Interviewer: The target is a Rap1a immunity protein domain-containing protein: MSVGTFLTRADALKAQGIGAMLSPEFAALRDEAKAATRQLRAEDEARRAAGKRPIACVPEGSSVGIMKMLDGLNALSPAEKKQPLKDGYARVLAKRYPCG

The starting antibody Fv, numbered sequentially along each chain, is: VH: EVKLHQSGAELVNPGASVKISCKAPGYTFKDYKMEWVKQRPGHGLEWIGEIKLSNGATNYNEKFKDKATFTADTSSNTAYMQLSSLTSDDSAVYYCAKGFIGYWGQGTTVTVSS VL: DIELTQSPSSMYASLGERVTITCKASQDIEGDLNWFQQKPGKSPKTLIYHAELLADGVPSRFSGSGSGQDYSLIISSLEFEDMGIYYCLQYDELPYTFGGGTKLELK

Predicted starting complex, target first:
Amino acid sequence: MSVGTFLTRADALKAQGIGAMLSPEFAALRDEAKAATRQLRAEDEARRAAGKRPIACVPEGSSVGIMKMLDGLNALSPAEKKQPLKDGYARVLAKRYPCG
Amino acid sequence: EVKLHQSGAELVNPGASVKISCKAPGYTFKDYKMEWVKQRPGHGLEWIGEIKLSNGATNYNEKFKDKATFTADTSSNTAYMQLSSLTSDDSAVYYCAKGFIGYWGQGTTVTVSS
Amino acid sequence: DIELTQSPSSMYASLGERVTITCKASQDIEGDLNWFQQKPGKSPKTLIYHAELLADGVPSRFSGSGSGQDYSLIISSLEFEDMGIYYCLQYDELPYTFGGGTKLELK
């Protein structure tokens, strides 16, 4: 799923208010966001184990809240919004939690 | 606006069983999970488990797997929880909930006579 | 099981005061957290869903924040009707678990 598609679907859910939690769409987008986050954590773990620079330096026990992530994804360029969601997440996290 | 309507209060003998119903609006019934929650005075809130209404799949909290049984009837838009072998520890208010426990039923008080 | 620790367990506050209630998870729960208010004899009412989102019909003086393991419910200016018990719930992984509650009393 591209960043742009994710944003469009997320905006539609926000418009539904708490009723969105009854929708299979809420679970689907939540699972997409979790998958992106978990893939990036696994990649950073592998990078650290190989002595490579991580994508981002997120403090232990921390994560970006969904509203701040959506703001960060919305601020990406049109070209970046055509990329897979994981890559958009990576760009937002690298900007927010730079490694030095 | 989602309204979850539960069956009325129950006064039951030790060792008996009780079946609590929870009626939900039909437009969303089969695509969602129904959650069940126990509240005892002084013991807070406990998740009992859930049933996926589309296929009947269940997940029970290990603590309640031998106490609670979930079923559903999509034709009546009603989910059920049966509590078996009742003891005084089962005296509580029981809630149904939907949408990752975003919507709550009104509660059903179960009192097990000692 | 994911443990949720609410703080404080009870508190006194004055009308108009800013109130903060915290919920700490034993692991990252990725914002999969709801806040509820319960008044005596009533079922819980959802105030905040998914950590940060205000439920329909809930006054704007309520807000939620946090990420990772650390979450907060904030009442910007306490009203008389805000007395009751507040609970957090995580739905990140099974079994779903609740915080122990925070009783909010008028000073």
């Amino acid at each position: 799923m591209s960043v742009g598609t994710f944003l469009t679907r997320a905006d539609a859910l926000k418009a539904q208010g708490i009723g969105a939690m009854l929708s299979p769409e809420f679970a689907a987008l939540r699972d997409e966001a979790k998958a992106a986050t978990r893939q990036l954590r696994a990649e950073d773990e592998a990078r650290r184990a190989a002595g490579k620079r991580p994508i981002a330096c997120v403090p232990e026990g921390s994560s970006v809240g969904i509203m701040k992530m959506l703001d960060g994804l919305n601020a990406l360029s049109p070209a970046e919004k055509k990329q897979p969601l994981k890559d958009g997440y990576a760009r937002v996290l690298a900007k927010r939690y730079p490694c030095g | 606006e989602v309204k979850l309507h539960q069956s009325g209060a129950e006064l039951v003998n030790p060792g008996a069983s009780v079946k609590i119903s929870c009626k939900a609006p039909g437009y969303t019934f089969k695509d969602y999970k129904m959650e069940w929650v126990k509240q005892r005075p002084g013991h807070g809130l406990e998740w009992i488990g859930e049933i996926k209404l589309s296929n009947g799949a269940t997940n029970y909290n290990e603590k309640f797997k031998d106490k609670a049984t979930f079923t559903a009837d999509t034709s009546s838009n009603t989910a059920y929880m049966q509590l078996s072998s009742l003891t005084s520890d089962d005296s509580a208010v029981y809630y149904c909930a939907k949408g990752f426990i975003g919507y709550w039923g009104q509660g059903t008080t179960v009192t097990v006579s000692s | 099981d994911i443990e949720l620790t609410q703080s404080p367990s009870s508190m006194y506050a004055s009308l108009g005061e800013r109130v903060t209630i915290t919920c700490k998870a034993s692991q990252d729960i990725e914002g999969d957290l709801n806040w509820f208010q319960q008044k005596p004899g009533k079922s819980p009412k959802t105030l905040i869903y998914h950590a940060e989102l205000l439920a329909d019909g809930v006054p704007s003086r309520f807000s939620g924040s946090g990420s990772g393991q650390d979450y907060s419910l904030i009442i910007s200016s306490l009203e008389f009707e805000d007395m009751g018990i507040y609970y957090c719930l995580q739905y990140d992984e099974l079994p779903y678990t609740f915080g122990g509650g925070t009783k909010l009393e008028l000073k």

Designer: All structures and binding effects here are computed estimates, and none has been tested experimentally.

Interviewer: The first mutant combines heavy Y32->S and heavy F100->Y. Heavy Y32 grazes target L22, while heavy F100 lies against target M21, F26, A27 and R30. What does the pair do to the strength of the complex?

Designer: It is predicted to strengthen it, so this mutant becomes the template, the design we build on. Heavy S32 still grazes target L22, and heavy Y100 keeps only target M21 and F26. These contacts don't explain the gain, and neither mutation can be credited alone.

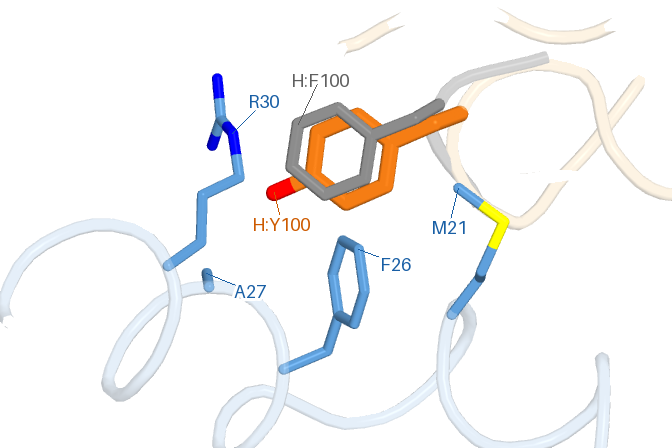
Heavy F100->Y, with the old side chain gray, the new one orange, and target M21, F26, A27 and R30 blue. Each close-up shows one of several predicted models, with close polar atoms joined by dashes; only those that persist from model to model count as bonds in the text.

Interviewer: Light Y49 touches target G17, I18 and M21 and hydrogen-bonds to the backbone of the first two. True or false: light Y49->H changes binding very little.

Designer: False; predicted binding deteriorates sharply, and the template stays. Histidine still meets target I18 and M21 but loses both hydrogen bonds. It is probably too short to reach the backbone as tyrosine's hydroxyl can.

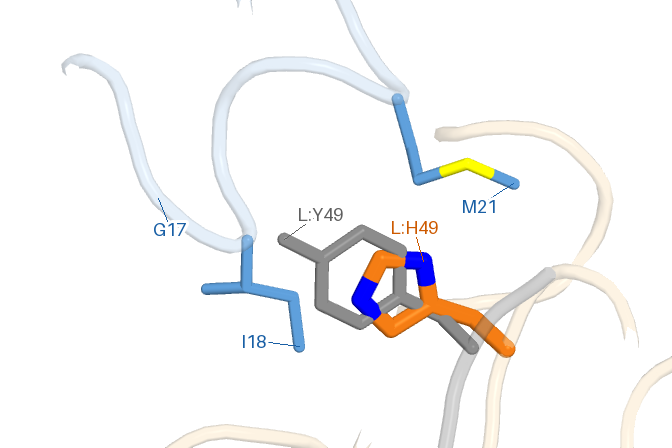
Light Y49->H with target G17, I18 and M21.

Interviewer: Next come heavy G102->A and light L53->F. The glycine hardly reaches target I18, and the leucine rests on target M67. Is this mutant affinity-enhancing, affinity-reducing or neutral?

Designer: Affinity-enhancing in the model, and both mutations enter the template. Heavy A102 meets target I18 and M21, while light F53 spans target K14, I66 and M67. Light E52 loses a hydrogen bond to the target M67 backbone, but the extra nonpolar contact from the pair likely outweighs that.

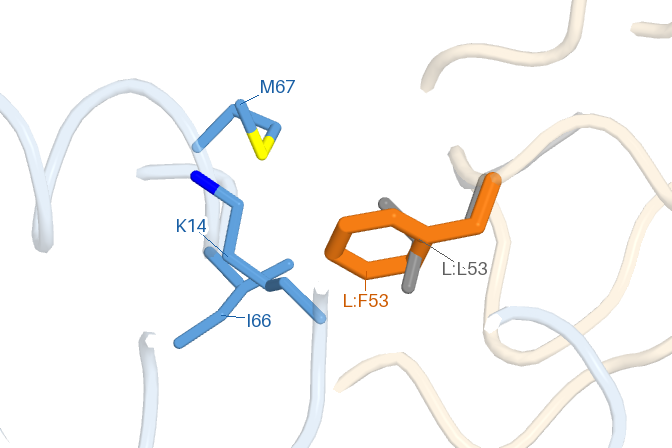
Light L53->F with target K14, I66 and M67.

Interviewer: Heavy Y100 touches target M21 and F26, and light F53 covers target K14, I66 and M67. What do the reversions heavy Y100->F and light F53->L do to the complex?

Designer: They are predicted to weaken it, so neither is kept. Heavy F100 adds target A27, but light L53 holds only target M67. Losing the ring's coverage is a plausible cause, although the missing hydroxyl at heavy 100 may also matter.

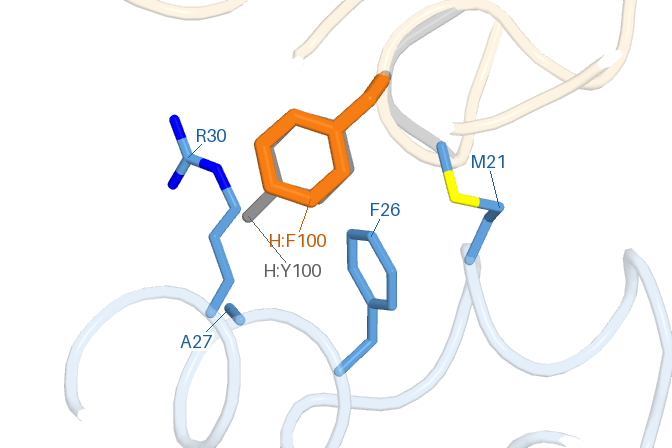
Heavy Y100->F with target M21, F26, A27 and R30.

Interviewer: Heavy G99 skims target M21 and L22, and light F53 sits on its patch of target K14, I66 and M67. True or false: heavy G99->L with light F53->D makes little difference.

Designer: False; predicted binding is far worse, and the template stands. The mutant cannot be placed reliably on the target, so its contacts are unknown. Leucine might crowd or distort the heavy loop, and aspartate may suit the largely nonpolar patch poorly.

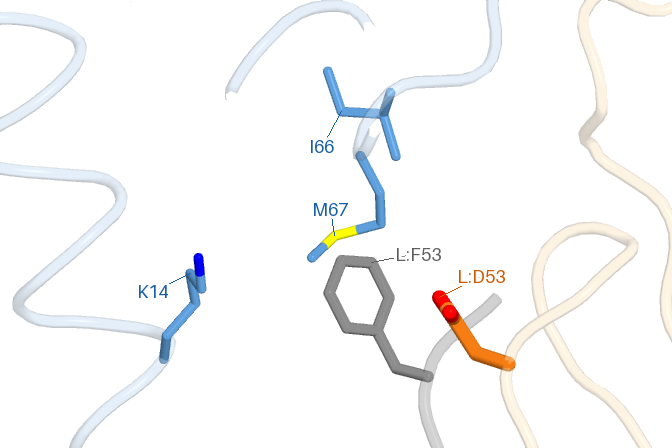
Light F53->D with target K14, I66 and M67.

Interviewer: Light G31 has no consistent contact with the target. How would you classify light G31->F?

Designer: As affinity-enhancing, by prediction, and it joins the template. The new ring lies against target G65 and I66, and light E52 regains its hydrogen bond to the target M67 backbone. Phenylalanine probably helps by covering surface that glycine leaves open.

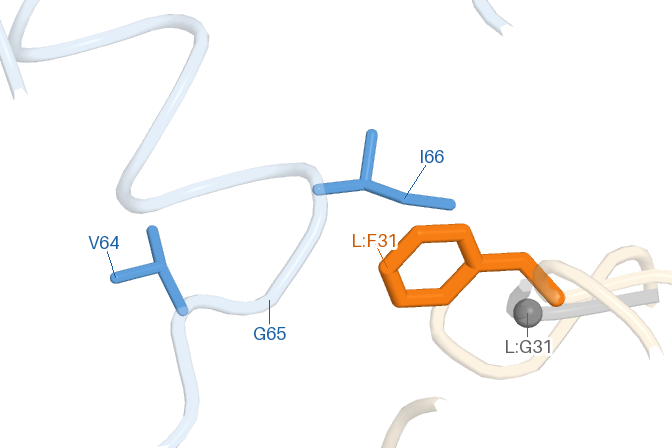
Light G31->F with target V64, G65 and I66.

Interviewer: Heavy A102 contacts target I18 and M21, while light D32 forms salt bridges with target R30 and K34. What happens to the complex with heavy A102->M and light D32->S?

Designer: It is predicted to weaken greatly, so both are dropped. Methionine reaches the same residues as alanine, while serine makes only faint contact and loses both salt bridges. Losing the charge pairing is a likely cause, though methionine's bulk could contribute.

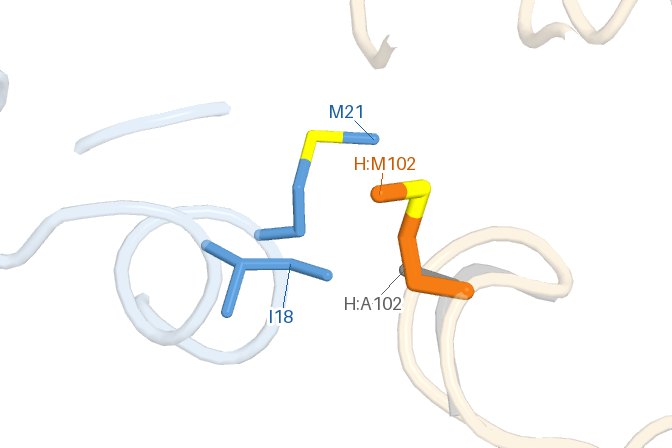
Heavy A102->M with target I18 and M21.

Interviewer: Light E52 lies along target G65 and I66 and hydrogen-bonds to the backbone of target I66 and M67. True or false: light E52->M leaves binding much as it is.

Designer: False; modelled binding deteriorates, and glutamate stays. Methionine touches target I66 and M67 but makes neither hydrogen bond. This position seems to need an acceptor for the target's backbone, despite the nonpolar side chains nearby.

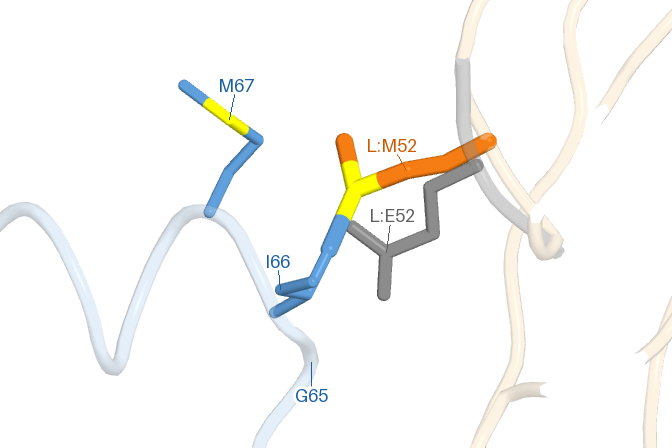
Light E52->M with target G65, I66 and M67.

Interviewer: Now take heavy A102->W with heavy Y103->F. The alanine meets target I18 and M21; the tyrosine touches target I18 and L22 and hydrogen-bonds to the target G19 backbone. Enhancing, reducing or neutral?

Designer: Strongly affinity-reducing in the prediction, so the template is unchanged. Tryptophan spreads across target I18, G19, A20 and M21. Phenylalanine keeps the nonpolar contacts without the hydrogen bond, and light Y49 loses its bond to target G17. The large ring may disturb a close fit, but its effect can't be separated from the lost hydroxyl's.

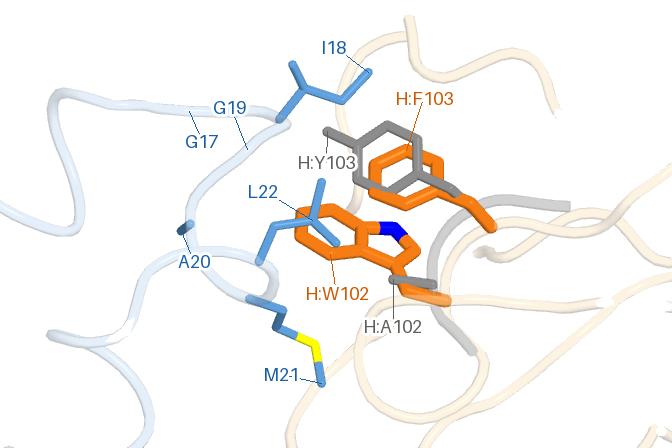
Heavy A102->W and heavy Y103->F with target G17, I18, G19, A20, M21 and L22.

Interviewer: Light A55 only brushes target I18. What does light A55->R do to the strength of the complex?

Designer: Nothing notable is predicted, and alanine stays. Arginine makes fuller contact with target I18, while heavy F29 loses target L22 and S23. These changes may offset each other, and the new charge finds no partner on the target.

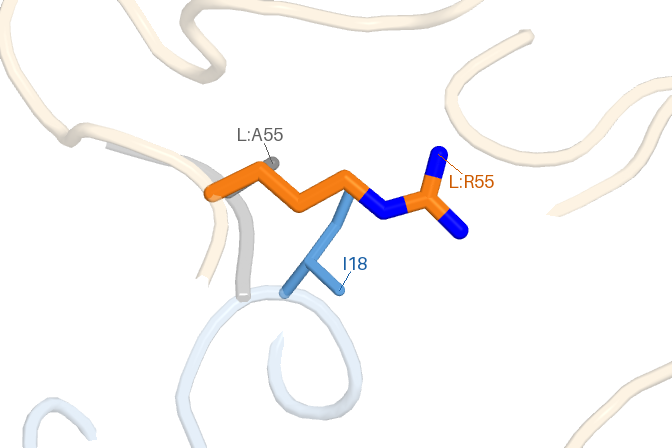
Light A55->R with target I18.

Interviewer: Heavy Y100 rests on target M21 and F26, and light D32 pairs with target R30 and K34. True or false: heavy Y100->F with light D32->P has little effect.

Designer: False; binding is expected to deteriorate, and neither carries forward. Phenylalanine adds target A27, while proline touches target R30 but forms no salt bridges. That again suggests the aspartate's charge matters, though it isn't changed alone here either.

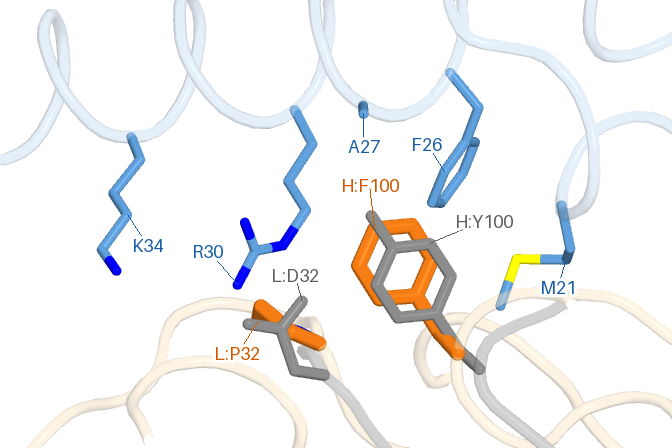
Heavy Y100->F and light D32->P with target M21, F26, A27, R30 and K34.

Interviewer: Light D92 forms a salt bridge with target K34. How do you classify light D92->E?

Designer: Neutral for predicted affinity, so aspartate remains. The longer glutamate bridges both target K34 and R38. Other light-chain acids already pair with both, which may be why the extra bridge adds little.

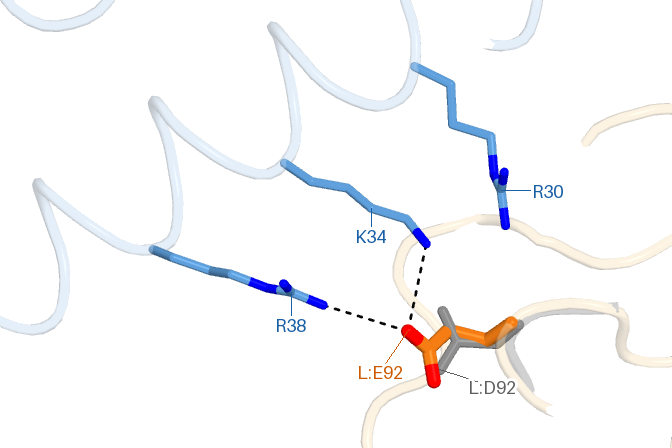
Light D92->E with target R30, K34 and R38.

Interviewer: Heavy A102 sits against target I18 and M21, and light F53 against target K14, I66 and M67. What do heavy A102->V and light F53->E do to the complex?

Designer: They weaken it greatly in the model, and the template holds. Valine keeps alanine's contacts, but glutamate loses target I66 and only grazes target K14 and M67. The nearby lysine apparently can't compensate for losing the ring, and valine's branching may add strain.

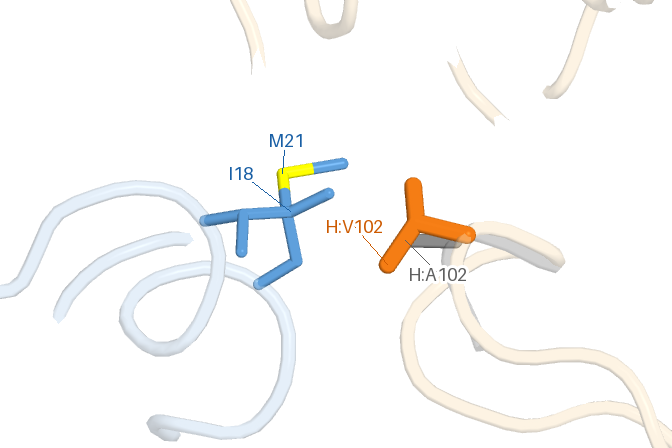
Heavy A102->V with target I18 and M21.

Interviewer: Heavy G99 lightly touches target M21 and L22. Light E52 contacts target G65 and I66 and bonds to the backbone of target I66 and M67. True or false: heavy G99->T with light E52->D changes little.

Designer: False; computed binding worsens, so neither is adopted. Threonine remains at the edge of contact, and aspartate keeps both hydrogen bonds. Elsewhere, heavy V2 loses target L22 and light Y91 loses target F26, but other contacts form. The cause is unclear, though the heavy loop may need glycine's flexibility.

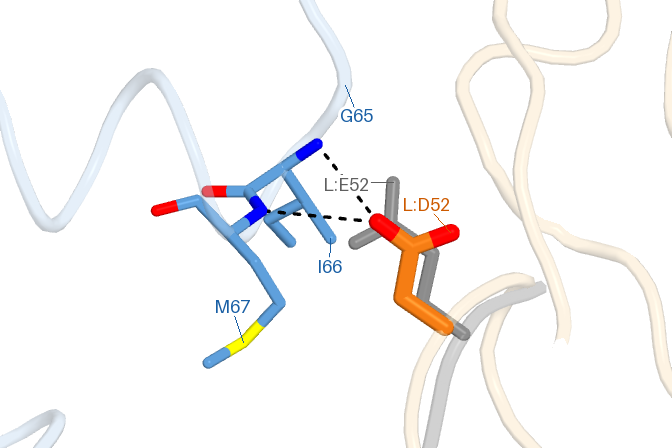
Light E52->D with target G65, I66 and M67.

Interviewer: Light F53->Y adds a hydroxyl to the ring covering target K14, I66 and M67. Is it enhancing, reducing or neutral?

Designer: Predicted to be neutral, and phenylalanine stays. Tyrosine covers the same residues, which suggests that the aromatic ring does the work and the hydroxyl is simply tolerated.

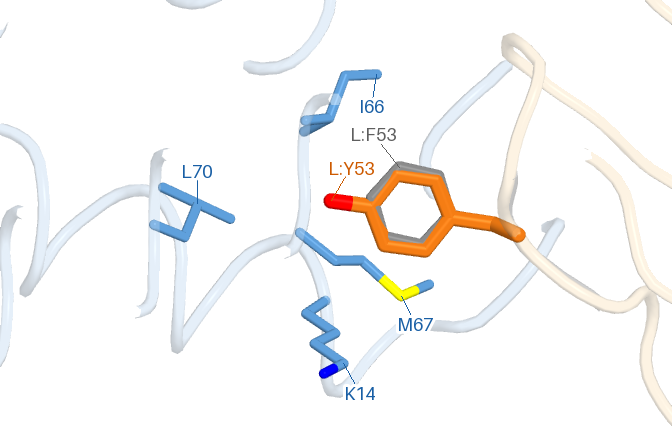
Light F53->Y with target K14, I66, M67 and L70.

Interviewer: Light F53->E replaces that same ring, and light D56->I replaces an aspartate that skims target G17 and I18. What does this pair do to the complex?

Designer: It is predicted to weaken it severely, and both are set aside. Glutamate scarcely reaches target K14 and M67, and isoleucine only brushes target I18. An acid at light 53 has now fared badly alongside three different mutations, making it the likely common cause.

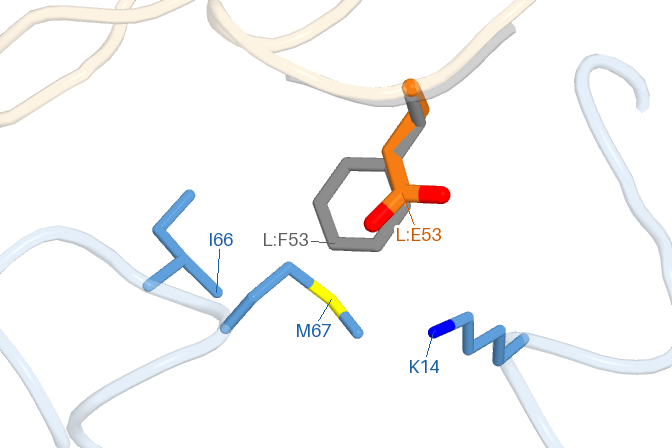
Light F53->E with target K14, I66 and M67.

Interviewer: Light F31 lies on target G65 and I66, and light D92 pairs with target K34. True or false: light F31->I with light D92->L changes binding very little.

Designer: True, as predicted by the model, so the template stays. Isoleucine retains target I66, while leucine loses the salt bridge and just grazes target R30, K34 and R38. Unless the effects cancel, light 31 accepts another sizeable nonpolar residue and the charge at light 92 is dispensable.

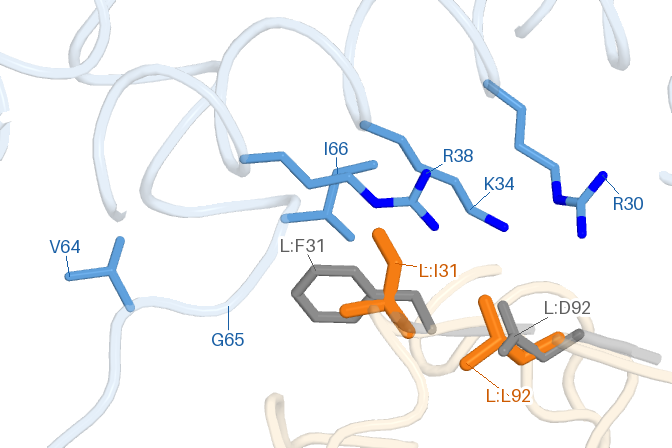
Light F31->I and light D92->L with target R30, K34, R38, V64, G65 and I66.

Interviewer: Light H50 touches target F26 and I66. How would you classify light H50->W?

Designer: Affinity-reducing in the prediction, so histidine remains. Tryptophan keeps both contacts and adds target R30, but light Y91 loses target F26. The bigger ring may crowd its neighbours.

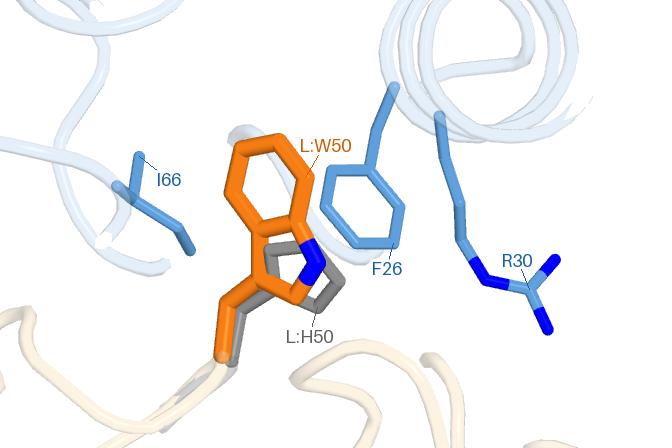
Light H50->W with target F26, R30 and I66.

Interviewer: Which design is best overall?

Designer: The template carrying heavy Y32->S, F100->Y and G102->A with light G31->F and L53->F. Its interface is modelled with confidence, and it is predicted to bind far better than the start.

Its sequence is: VH: EVKLHQSGAELVNPGASVKISCKAPGYTFKDSKMEWVKQRPGHGLEWIGEIKLSNGATNYNEKFKDKATFTADTSSNTAYMQLSSLTSDDSAVYYCAKGYIAYWGQGTTVTVSS VL: DIELTQSPSSMYASLGERVTITCKASQDIEFDLNWFQQKPGKSPKTLIYHAEFLADGVPSRFSGSGSGQDYSLIISSLEFEDMGIYYCLQYDELPYTFGGGTKLELK

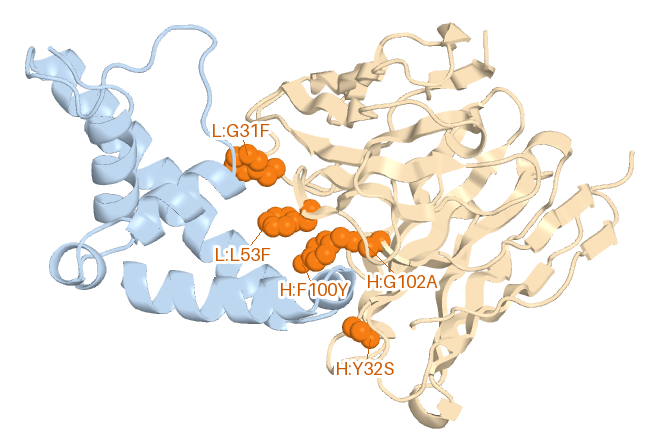
The final complex, with the target pale blue, the binder pale orange and side chains that differ from the start as orange spheres.

Interviewer: What does this target want from a binder?

Designer: Around target I66 and M67, the predictions favor an aromatic ring at light 53, a sizeable nonpolar residue at light 31, and glutamate at light 52 to accept backbone hydrogen bonds. Along target G17 to L22, they favor tyrosine at light 49 and probably at heavy 103, each combining nonpolar contact with backbone bonding. Paired mutations also point to alanine at heavy 102, glycine at heavy 99, tyrosine at heavy 100, and aspartate at light 32 facing target R30 and K34.

Light 55 and 92 appear more tolerant. The predictions argue against acids at light 53, tryptophan at light 50, giving up the backbone bonds and, less certainly, anything larger than alanine at heavy 102.